The target is a plasmid stabilization protein from Verrucomicrobiota, with this sequence: MTPRWEESEFIFCDLQGVARYIRAWNPRAARRFLIAAYDTFEFLAANPGMGRCRVDLGFPEVRSWRVRGFPRHLIFYRELPDRVQILRVLHGARDLPGELSRPSG

Our starting binder is an antibody Fv, with these heavy and light chains: VH: QVQLVQSGAEVKKPGASVKVSCKAFGYTFTKYAIHWVRQAPGQGLEWVGWIIPVDGETRYAQKFQGRVTMTRDTSISTAYMELSRLRSDDTAVYYCARPRNGLSAGFGSWGQGTMVTVSS VL: DIQMTQSPSSVSASVGDRVTIACQASQYINTNLNWYQQRPGKAPQLLIYKASNLQSGVPSRFSGSGSGTDFTLTINSLQPEDFATYYCQQTYDTSRTFGGGTKLEIK

Folding the sequences together gives this model.
């Protein structure tokens, strides 16, 4: 009954990279970003259809949604049979097609 | 045992506003979006919009932009939909709905509906 | 907005018949389509999600198929309780557009 998610192998490094960048300006904001990201993962697991399908980027099964309180950072995810798979967390100015095409091990 | 309980029927005159409530039971209210759907007598279903209870973010169907406002009070697990500048063609049953548990966008739980009648 | 067109708008059938209802999207929606049943005076009930998956408690005589823009709901061997109005709904974008409905009536 509880909504569930899993994280791709990229998520740890994605989150640490974004948090490191934010920490250079505001250490409290970096901690808030990490909390907000996980809060948003939980929201998406409960509300998987809320994100925009990204056929525009060539990935029709992938949806995107912003990190709560951090509108320039996008969570990319897809539905699995029993959970949501969090694929990437990327800044919207990045090369999104390139980043989303990286193979997952 | 998710349950959505709506406020009672309303009769309004053209130009007035109506505010319908939807109280949630049996789950953590802030975890799920609330959608609003209406149905005019003898007509089909029409999506009005959604609200995300944790932060109050909303999205409205284009047809209702500027006339609908969705709010919530998380302390009493209640969502609200207010429709202003009512017209006779706003006469409808208004439902609140919540996504099913699990991995779909389907509305698994519906309120009982609130009849709003707009007449002179 | 993505528009959803259902056909037919109504159909008359007998208990035991097989009925097929069509739904067409104005643009690609992959499998992001739900089907609802609504009996008179009641709220809609979810039947099928993601084009082909039966909601818990829905009889196996109901099935859904399709992807892209064209979808069907099939009811094999109609029962008396199946006479209702059926709606499709897209969930591809963040709006939730419904089809116009198909009323299934007893012949």
């Amino acid at each position: 009954m509880t909504p569930r998610w899993e994280e791709s192998e990229f998520i740890f490094c994605d989150l640490q990279g974004v948090a490191r960048y934010i920490r250079a300006w505001n250490p409290r904001a970096a901690r808030r970003f990490l909390i907000a990201a996980y809060d948003t993962f939980e929201f998406l697991a409960a509300n998987p259809g809320m994100g925009r399908c990204r056929v525009d980027l060539g990935f029709p099964e992938v949806r995107s949604w912003r990190v709560r309180g951090f509108p320039r950072h996008l969570i990319f995810y897809r539905e699995l049979p029993d959970r949501v798979q969090i694929l990437r967390v990327l800044h919207g100015a990045r090369d999104l097609p390139g980043e989303l095409s990286r193979p997952s091990g | 045992q998710v349950q959505l309980v709506q406020s009672g029927a309303e009769v309004k005159k053209p130009g007035a506003s109506v505010k319908v409530s939807c109280k949630a039971f049996g789950y953590t209210f802030t975890k799920y979006a609330i959608h609003w759907v209406r149905q005019a007598p003898g007509q089909g279903l029409e999506w009005v919009g959604w609200i995300i209870p944790v932060d109050g973010e909303t999205r409205y169907a284009q047809k209702f932009q500027g006339r609908v406002t969705m709010t919530r009070d998380t302390s009493i697990s209640t969502a609200y939909m207010e429709l202003s500048r009512l017209r006779s063609d706003d006469t409808a049953v208004y439902y609140c709905a919540r996504p099913r548990n699990g991995l779909s966008a389907g509305f698994g739980s519906w309120g009982q509906g609130t009849m709003v009648t707009v007449s002179s | 907005d993505i528009q959803m067109t259902q056909s037919p708008s109504s159909v008359s059938a007998s208990v035991g018949d097989r009925v097929t209802i069509a739904c067409q999207a104005s643009q690609y929606i992959n499998t992001n389509l739900n089907w609802y049943q609504q009996r008179p005076g009641k709220a809609p009930q979810l039947l099928i999600y993601k084009a082909s998956n039966l909601q818990s408690g829905v009889p196996s005589r109901f099935s859904g198929s399709g992807s892209g823009t064209d979808f069907t709901l099939t009811i094999n061997s109609l029962q008396p309780e199946d006479f209702a109005t059926y709606y499709c709904q897209q969930t591809y974008d963040t709006s939730r557009t419904f089809g116009g409905g198909t009323k299934l009536e007893i012949k």

The site combines helix residues such as F43 and A46, a loop from N47 to C53, and strands carrying R63, W65, R66 and E79. Target residues have no prefix, while binder residues take H: or L: for the heavy or light chain, numbered sequentially along each. Every structure and binding effect here is computed rather than measured, and any could be mistaken.

At the start, the heavy chain covers the hydrophobic group F43, M50 and W65, with salt bridges to E42 and R66, and its third loop reaches L80 through R83. The light chain meets C53, V55, E61, R63 and E79. Each round mutates the best design so far, the incumbent, and is compared with it.

We begin with H:I52L, in CDR-H2, where the isoleucine lies against F43, M50 and W65. Predicted affinity decreases sharply, and we keep the starting design. The variant cannot be placed reliably on the target, so there are no new contacts to read. Leucine is just as large but branches farther from the backbone, which suggests that shape matters here.

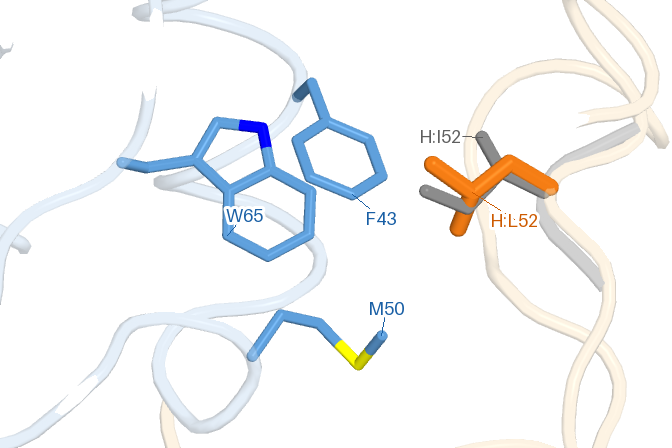
H:I52L beside F43, M50 and W65, with the old side chain gray, the new one orange and the target residues blue. Throughout, dashed lines are the polar contacts of just the one model drawn; a bond that most other predictions lack is treated as absent in the text.

Round two is H:W50A/H:G102T. The tryptophan, in CDR-H2, covers M50 and W65, while the glycine, in CDR-H3, only grazes A45 and P48. The pair scores far below the incumbent, and again the modelled arrangement is uncertain. Removing a large ring from a hydrophobic patch is a plausible cause, though threonine could also strain a loop that relies on glycine's flexibility.

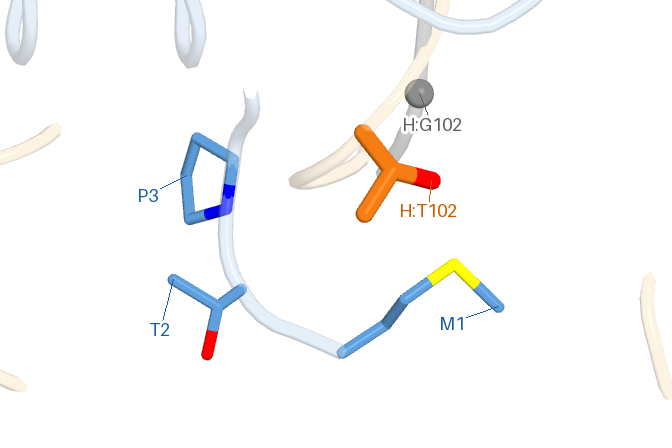
H:G102T, shown with target residues M1, T2 and P3.

Next comes H:L103P/L:T91Y. The CDR-H3 leucine rests along L80, P81, D82 and R83, and the CDR-L3 threonine hydrogen-bonds to R63 through its backbone. Predicted affinity increases greatly, making this the incumbent. Proline keeps P81 and D82, tyrosine keeps the backbone bond, and L:T94 now meets R52. Proline may steady its loop and tyrosine may fill space near R63, but we cannot divide the credit.

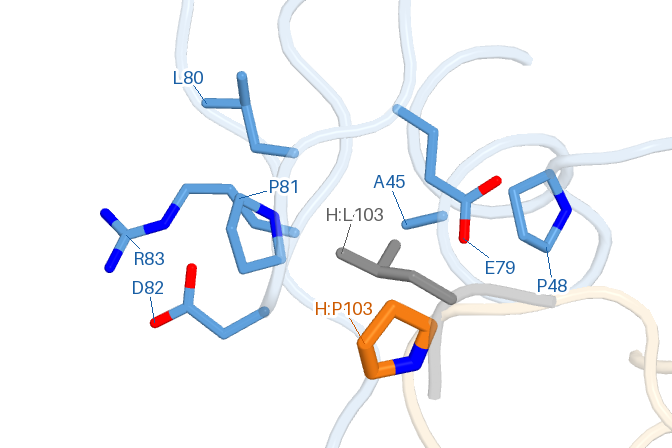
H:L103P and the target stretch from E79 to R83.

Round four tries L:Y28F in CDR-L1, where the tyrosine makes a hydrogen bond to E61. The variant scores about level with the incumbent and is not kept. Phenylalanine, lacking the hydroxyl, loses that bond and just brushes P60. The bond seems to be worth little, perhaps because water can replace it.

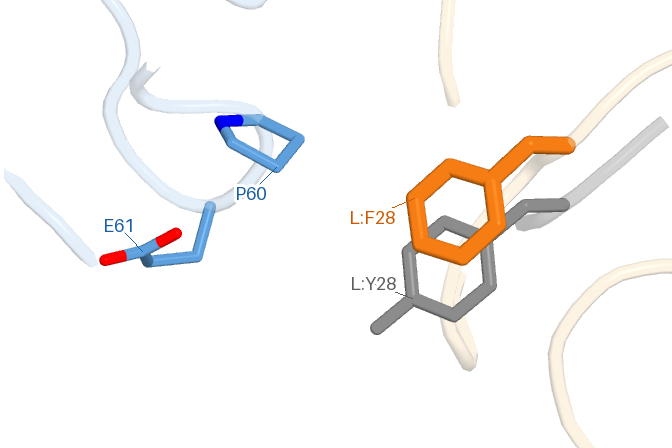
L:Y28F near target residues P60 and E61.

Now to CDR-H1 and H:Y32D, which replaces a ring that sits against A46. This is predicted to destabilize the complex severely. Aspartate hardly reaches A46 or N47, and gains elsewhere, a salt bridge from H:D55 to R66 and a hydrogen bond from L:N32 to R63, do not compensate. A short, charged side chain is probably a poor cover for alanine's methyl group.

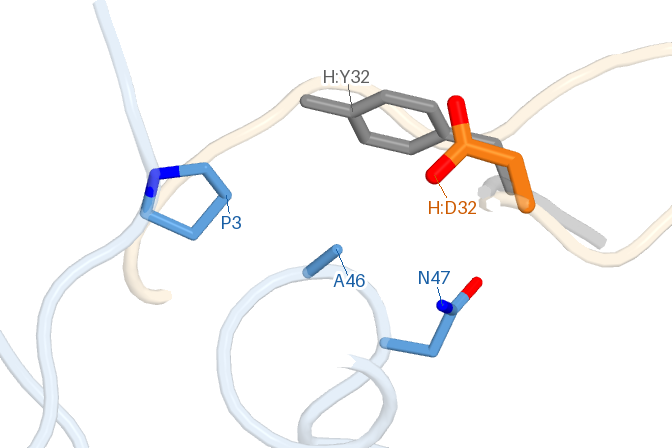
H:Y32D with P3, A46 and N47 of the target.

Round six introduces two lysines, L:N30K/L:Y91K. The CDR-L1 asparagine hydrogen-bonds to E61, and the tyrosine's backbone to R63. The result scores far below the incumbent. Both lysines form salt bridges, L:K30 with E61 and L:K91 with E79, but L:K91, while keeping its backbone bond, puts a positive charge beside R63. Also lost are the H:P103 contact with D82 and the hydrogen bonds from H:S104 to E79 and L:Y92 to P60. Repulsion and these losses may outweigh the new bridges.

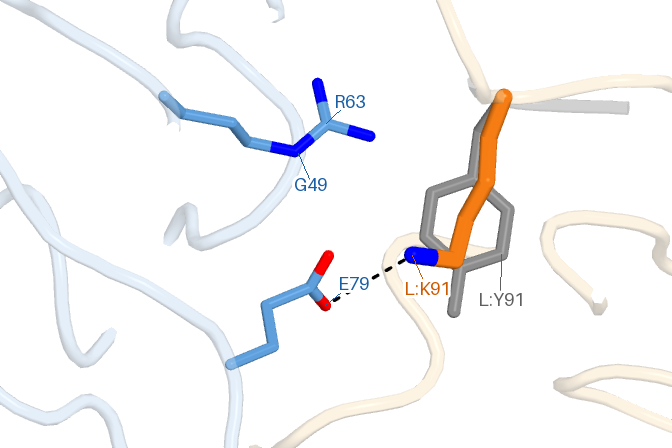
L:Y91K among target residues G49, R63 and E79.

In H:H35Y/L:N30Y, we change a CDR-H1 histidine at the fringe of M50, along with that same asparagine bonded to E61. Predicted affinity decreases. H:Y35 still only skims M50, while L:Y30 trades the hydrogen bond for packing against P60 and E61. The glutamate may prefer its polar partner, or the larger heavy-chain ring may crowd its neighbours.

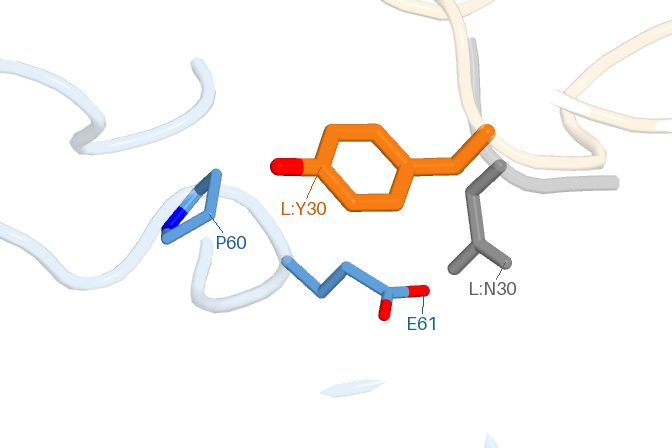
L:N30Y next to the target's P60 and E61.

Round eight shortens two side chains with H:K31S/H:I52V. In the incumbent, the CDR-H1 lysine touches P3 and bonds to N47 through its backbone, and the isoleucine contacts F43, M50 and W65. Together the mutations are predicted to destabilize the complex. Serine retains the backbone bond but loses P3, and valine retains F43 and W65 but loses M50. Thinner packing is a likely reason, at either position or both.

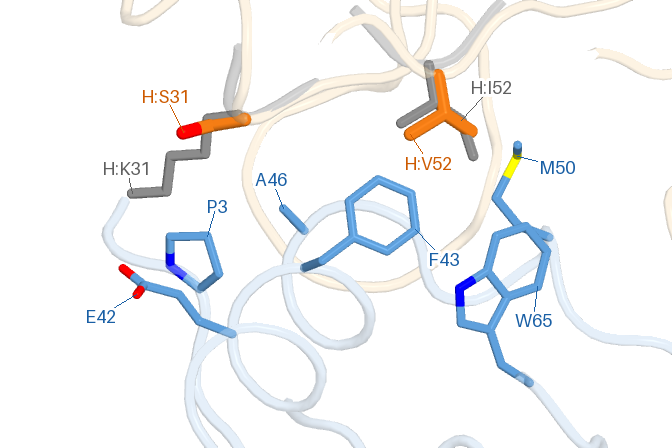
H:K31S/H:I52V with target residues including P3, F43, M50 and W65.

Then we have H:A33V/H:S104G. The CDR-H1 alanine touches M50 and makes a backbone hydrogen bond to N47, and the CDR-H3 serine makes one to E79. This pair scores above the incumbent and replaces it. Both bonds survive, and valine adds contact with F43 and N47. Its extra methyl groups may fill a small gap, although glycine could also help by relaxing its loop.

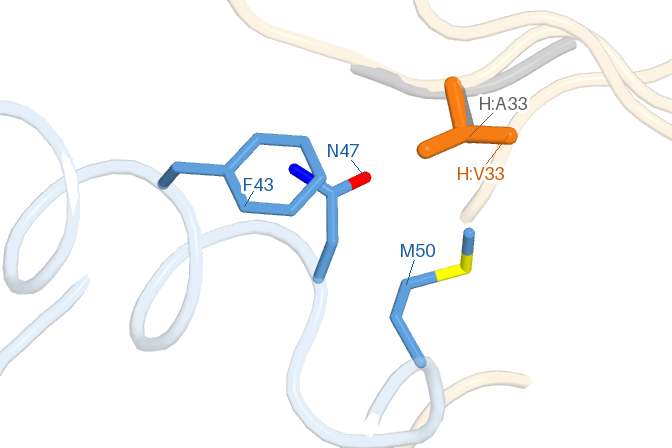
H:A33V with the target's F43, N47 and M50.

Round ten returns to the tyrosine over A46, with H:Y32R. Predicted affinity decreases, so the tyrosine stays. Arginine still lies against A46 and even adds a hydrogen bond to its backbone, so the contacts alone do not explain the loss. Taken with the aspartate result, it suggests that a neutral ring suits this spot better than a charge of either sign.

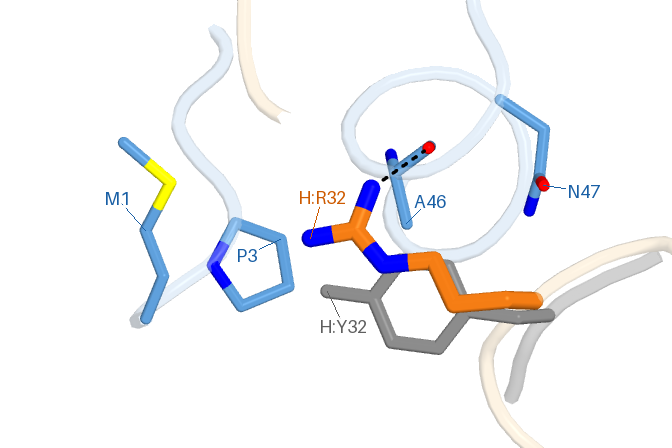
H:Y32R alongside target residues M1, P3, A46 and N47.

With L:Y28H, we replace a tyrosine that by now only grazes E61. Predicted affinity is essentially unchanged, and the incumbent stands. Histidine makes no lasting contact with the target, while L:N30 gains packing against E61 and a hydrogen bond to the P60 backbone. As with phenylalanine, this edge position appears to tolerate a different ring.

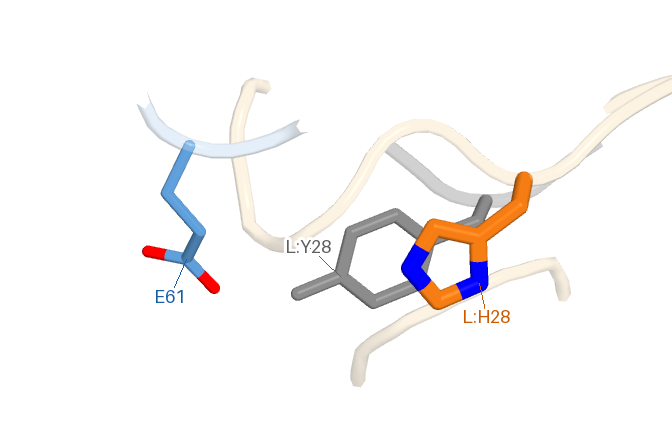
L:Y28H and target residue E61.

Round twelve is L:Y92S, in CDR-L3. The tyrosine leans on C53 and V55 and hydrogen-bonds to the backbone of P60. The mutation is predicted to stabilize the complex, and we carry it forward. The serine's backbone now bonds directly to the backbone of C53. Elsewhere, L:Y28 settles against V55 and H:D55 forms a salt bridge with R68, while H:V33 loses its packing against F43 and N47. Removing the ring probably lets the two main chains approach each other.

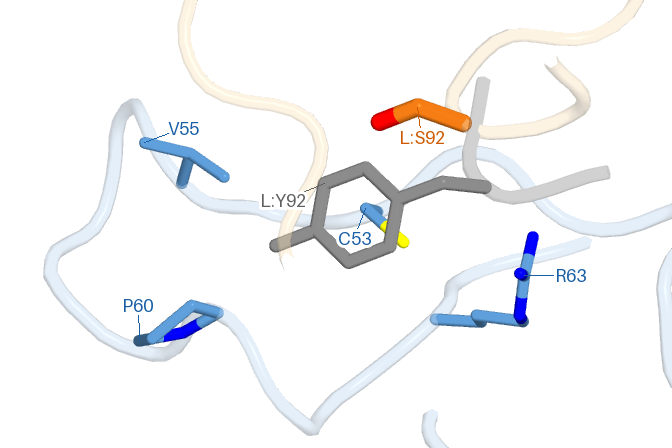
L:Y92S with C53, V55, P60 and R63 of the target.

Consider now H:I52R/H:G104M. The isoleucine sits against F43 and W65, and the glycine's backbone bonds to E79. Predicted affinity decreases steeply. Arginine reaches F43 and R68 but leaves W65, and its charge lies close to that of R68. H:R59 likewise ends up near R66. Methionine makes only glancing contacts and loses the E79 bond. Placing a charge at a hydrophobic patch, beside a like charge, is probably costly, but either mutation could contribute.

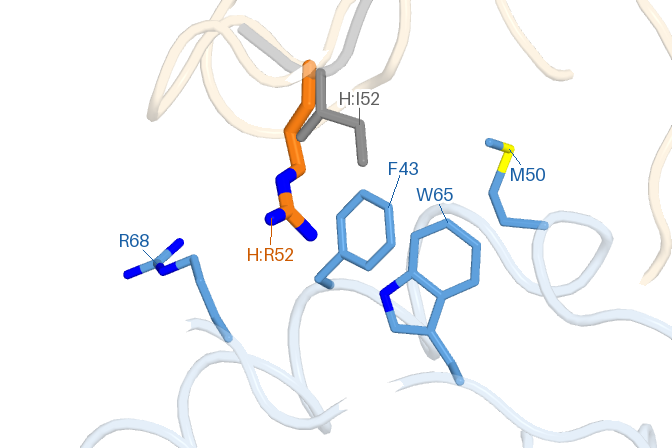
H:I52R among target residues F43, M50, W65 and R68.

Round fourteen is H:K31M/L:S92K. Here the lysine has a salt bridge to E42 and its backbone bond to N47, and the serine has its backbone bond to C53. The variant scores about the same as the incumbent, which we retain. Methionine exchanges the bridge for contact with P3, and both backbone bonds persist. H:A105 also meets G49, L:T94 meets W65, and L:N30 bonds to the P60 backbone. These gains may offset a loss, or both mutated positions may work mainly through their backbones.

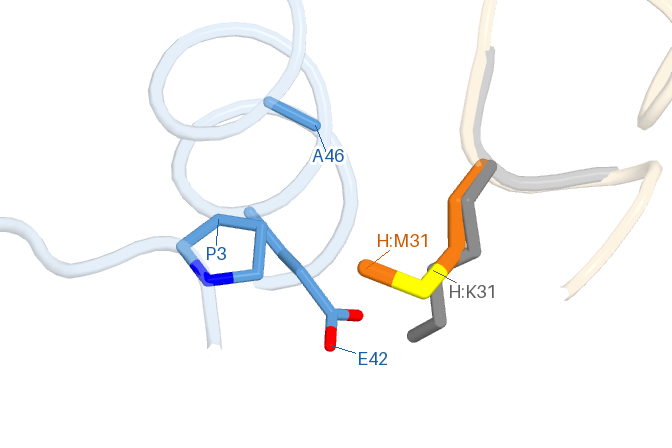
H:K31M near the target's P3, E42 and A46.

In H:P103A/L:S92Y, the outgoing proline lightly touches E79 and P81, and the serine pairs with the C53 backbone. This combination scores below the incumbent. Alanine's contacts are as faint as proline's. Tyrosine rests against C53 without the backbone bond, and L:Y28 leaves V55, although H:V33 regains packing with F43 and N47. That largely reverses round twelve, making the tyrosine a likely contributor, but losing proline's rigidity may matter too.

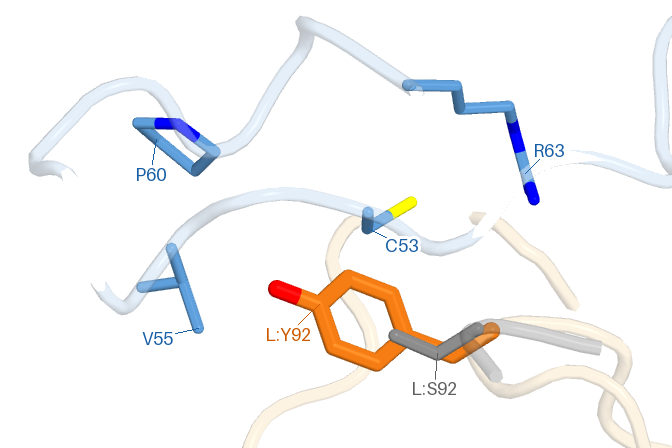
L:S92Y beside target residues C53, V55, P60 and R63.

Round sixteen makes two changes in CDR-H1, H:K31L/H:V33F. The lysine pairs with E42, the valine touches M50, and both bond to N47 through their backbones. The mutations are predicted to destabilize the complex greatly. Leucine keeps its backbone bond and swaps E42 for A46. Phenylalanine reaches F43, N47, M50 and W65, yet loses its own bond to N47. New contacts form around G49 and M50, but H:W50 comes off M50, and the hydrogen bonds from L:Y91 to R63 and L:R96 to G49 disappear. The ring is probably too large, disturbing the seating of both chains.

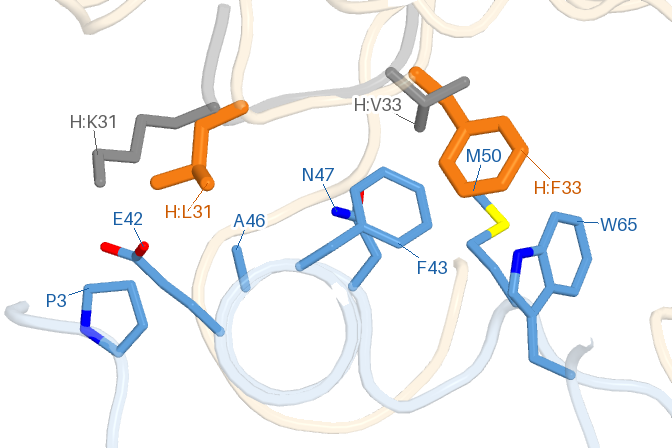
H:K31L/H:V33F with target residues including E42, F43, A46, N47, M50 and W65.

Round seventeen is H:V54A/L:Y91N. The CDR-H2 valine just skirts R68, while the tyrosine lies against G49 and R63 and bonds to R63 through its backbone. Predicted affinity holds about steady, and the incumbent stays. Alanine remains marginal, and asparagine keeps the bond without the ring's packing. H:V33 regains packing with F43 and N47, as L:T94 loses R52. The ring therefore seems dispensable, at least in this combination.

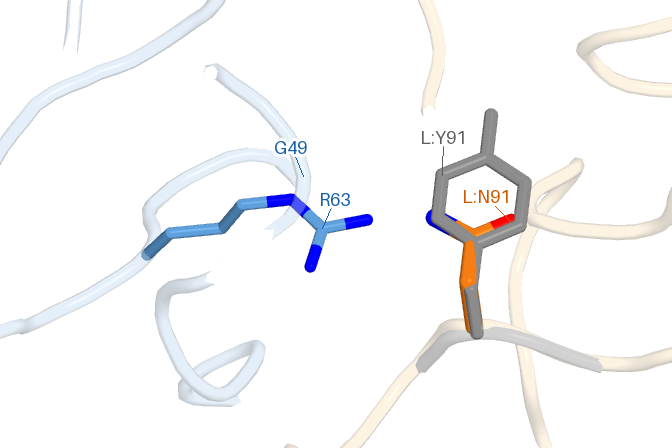
L:Y91N with the target's G49 and R63.

The best design overall is thus the one from round twelve, which carries H:A33V/H:L103P/H:S104G/L:T91Y/L:Y92S. It scores far above the start, and its interface is modelled with confidence.

Here are its chains: VH: QVQLVQSGAEVKKPGASVKVSCKAFGYTFTKYVIHWVRQAPGQGLEWVGWIIPVDGETRYAQKFQGRVTMTRDTSISTAYMELSRLRSDDTAVYYCARPRNGPGAGFGSWGQGTMVTVSS VL: DIQMTQSPSSVSASVGDRVTIACQASQYINTNLNWYQQRPGKAPQLLIYKASNLQSGVPSRFSGSGSGTDFTLTINSLQPEDFATYYCQQYSDTSRTFGGGTKLEIK

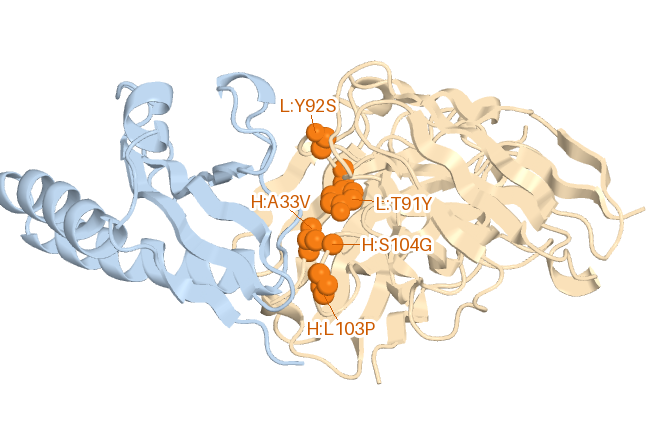
The whole final complex, with the target pale blue, the binder pale orange and the side chains that differ from the start as orange spheres.

So what does this target want? The predictions favor a closely fitted hydrophobic centre over F43, M50 and W65, built from tryptophan at H:50, isoleucine at H:52 and a small residue such as valine at H:33, with tyrosine at H:32 covering A46. The preferences at H:52 and H:32 have support from single mutations, while the other two rest on pairs.

Around that centre, they favor backbone hydrogen bonds from H:31 and H:33 to N47, H:104 to E79, L:91 to R63 and L:92 to C53. That goes with proline and glycine at H:103 and H:104, a neutral residue at L:91, and serine rather than tyrosine at L:92, where lysine also appears tolerated. Complementary charges line the rim, with H:D55 and H:E57 facing R68 and R66, and L:K50 facing E79. The side chains at H:31, H:54 and L:28 look more forgiving.

The predictions argue against a charge at H:32, a bulky ring at H:33, even a subtle change of shape at H:52, and positive charges crowded against R63 or R68. They favor preserving the central fit and its backbone bonds over adding contacts at their expense.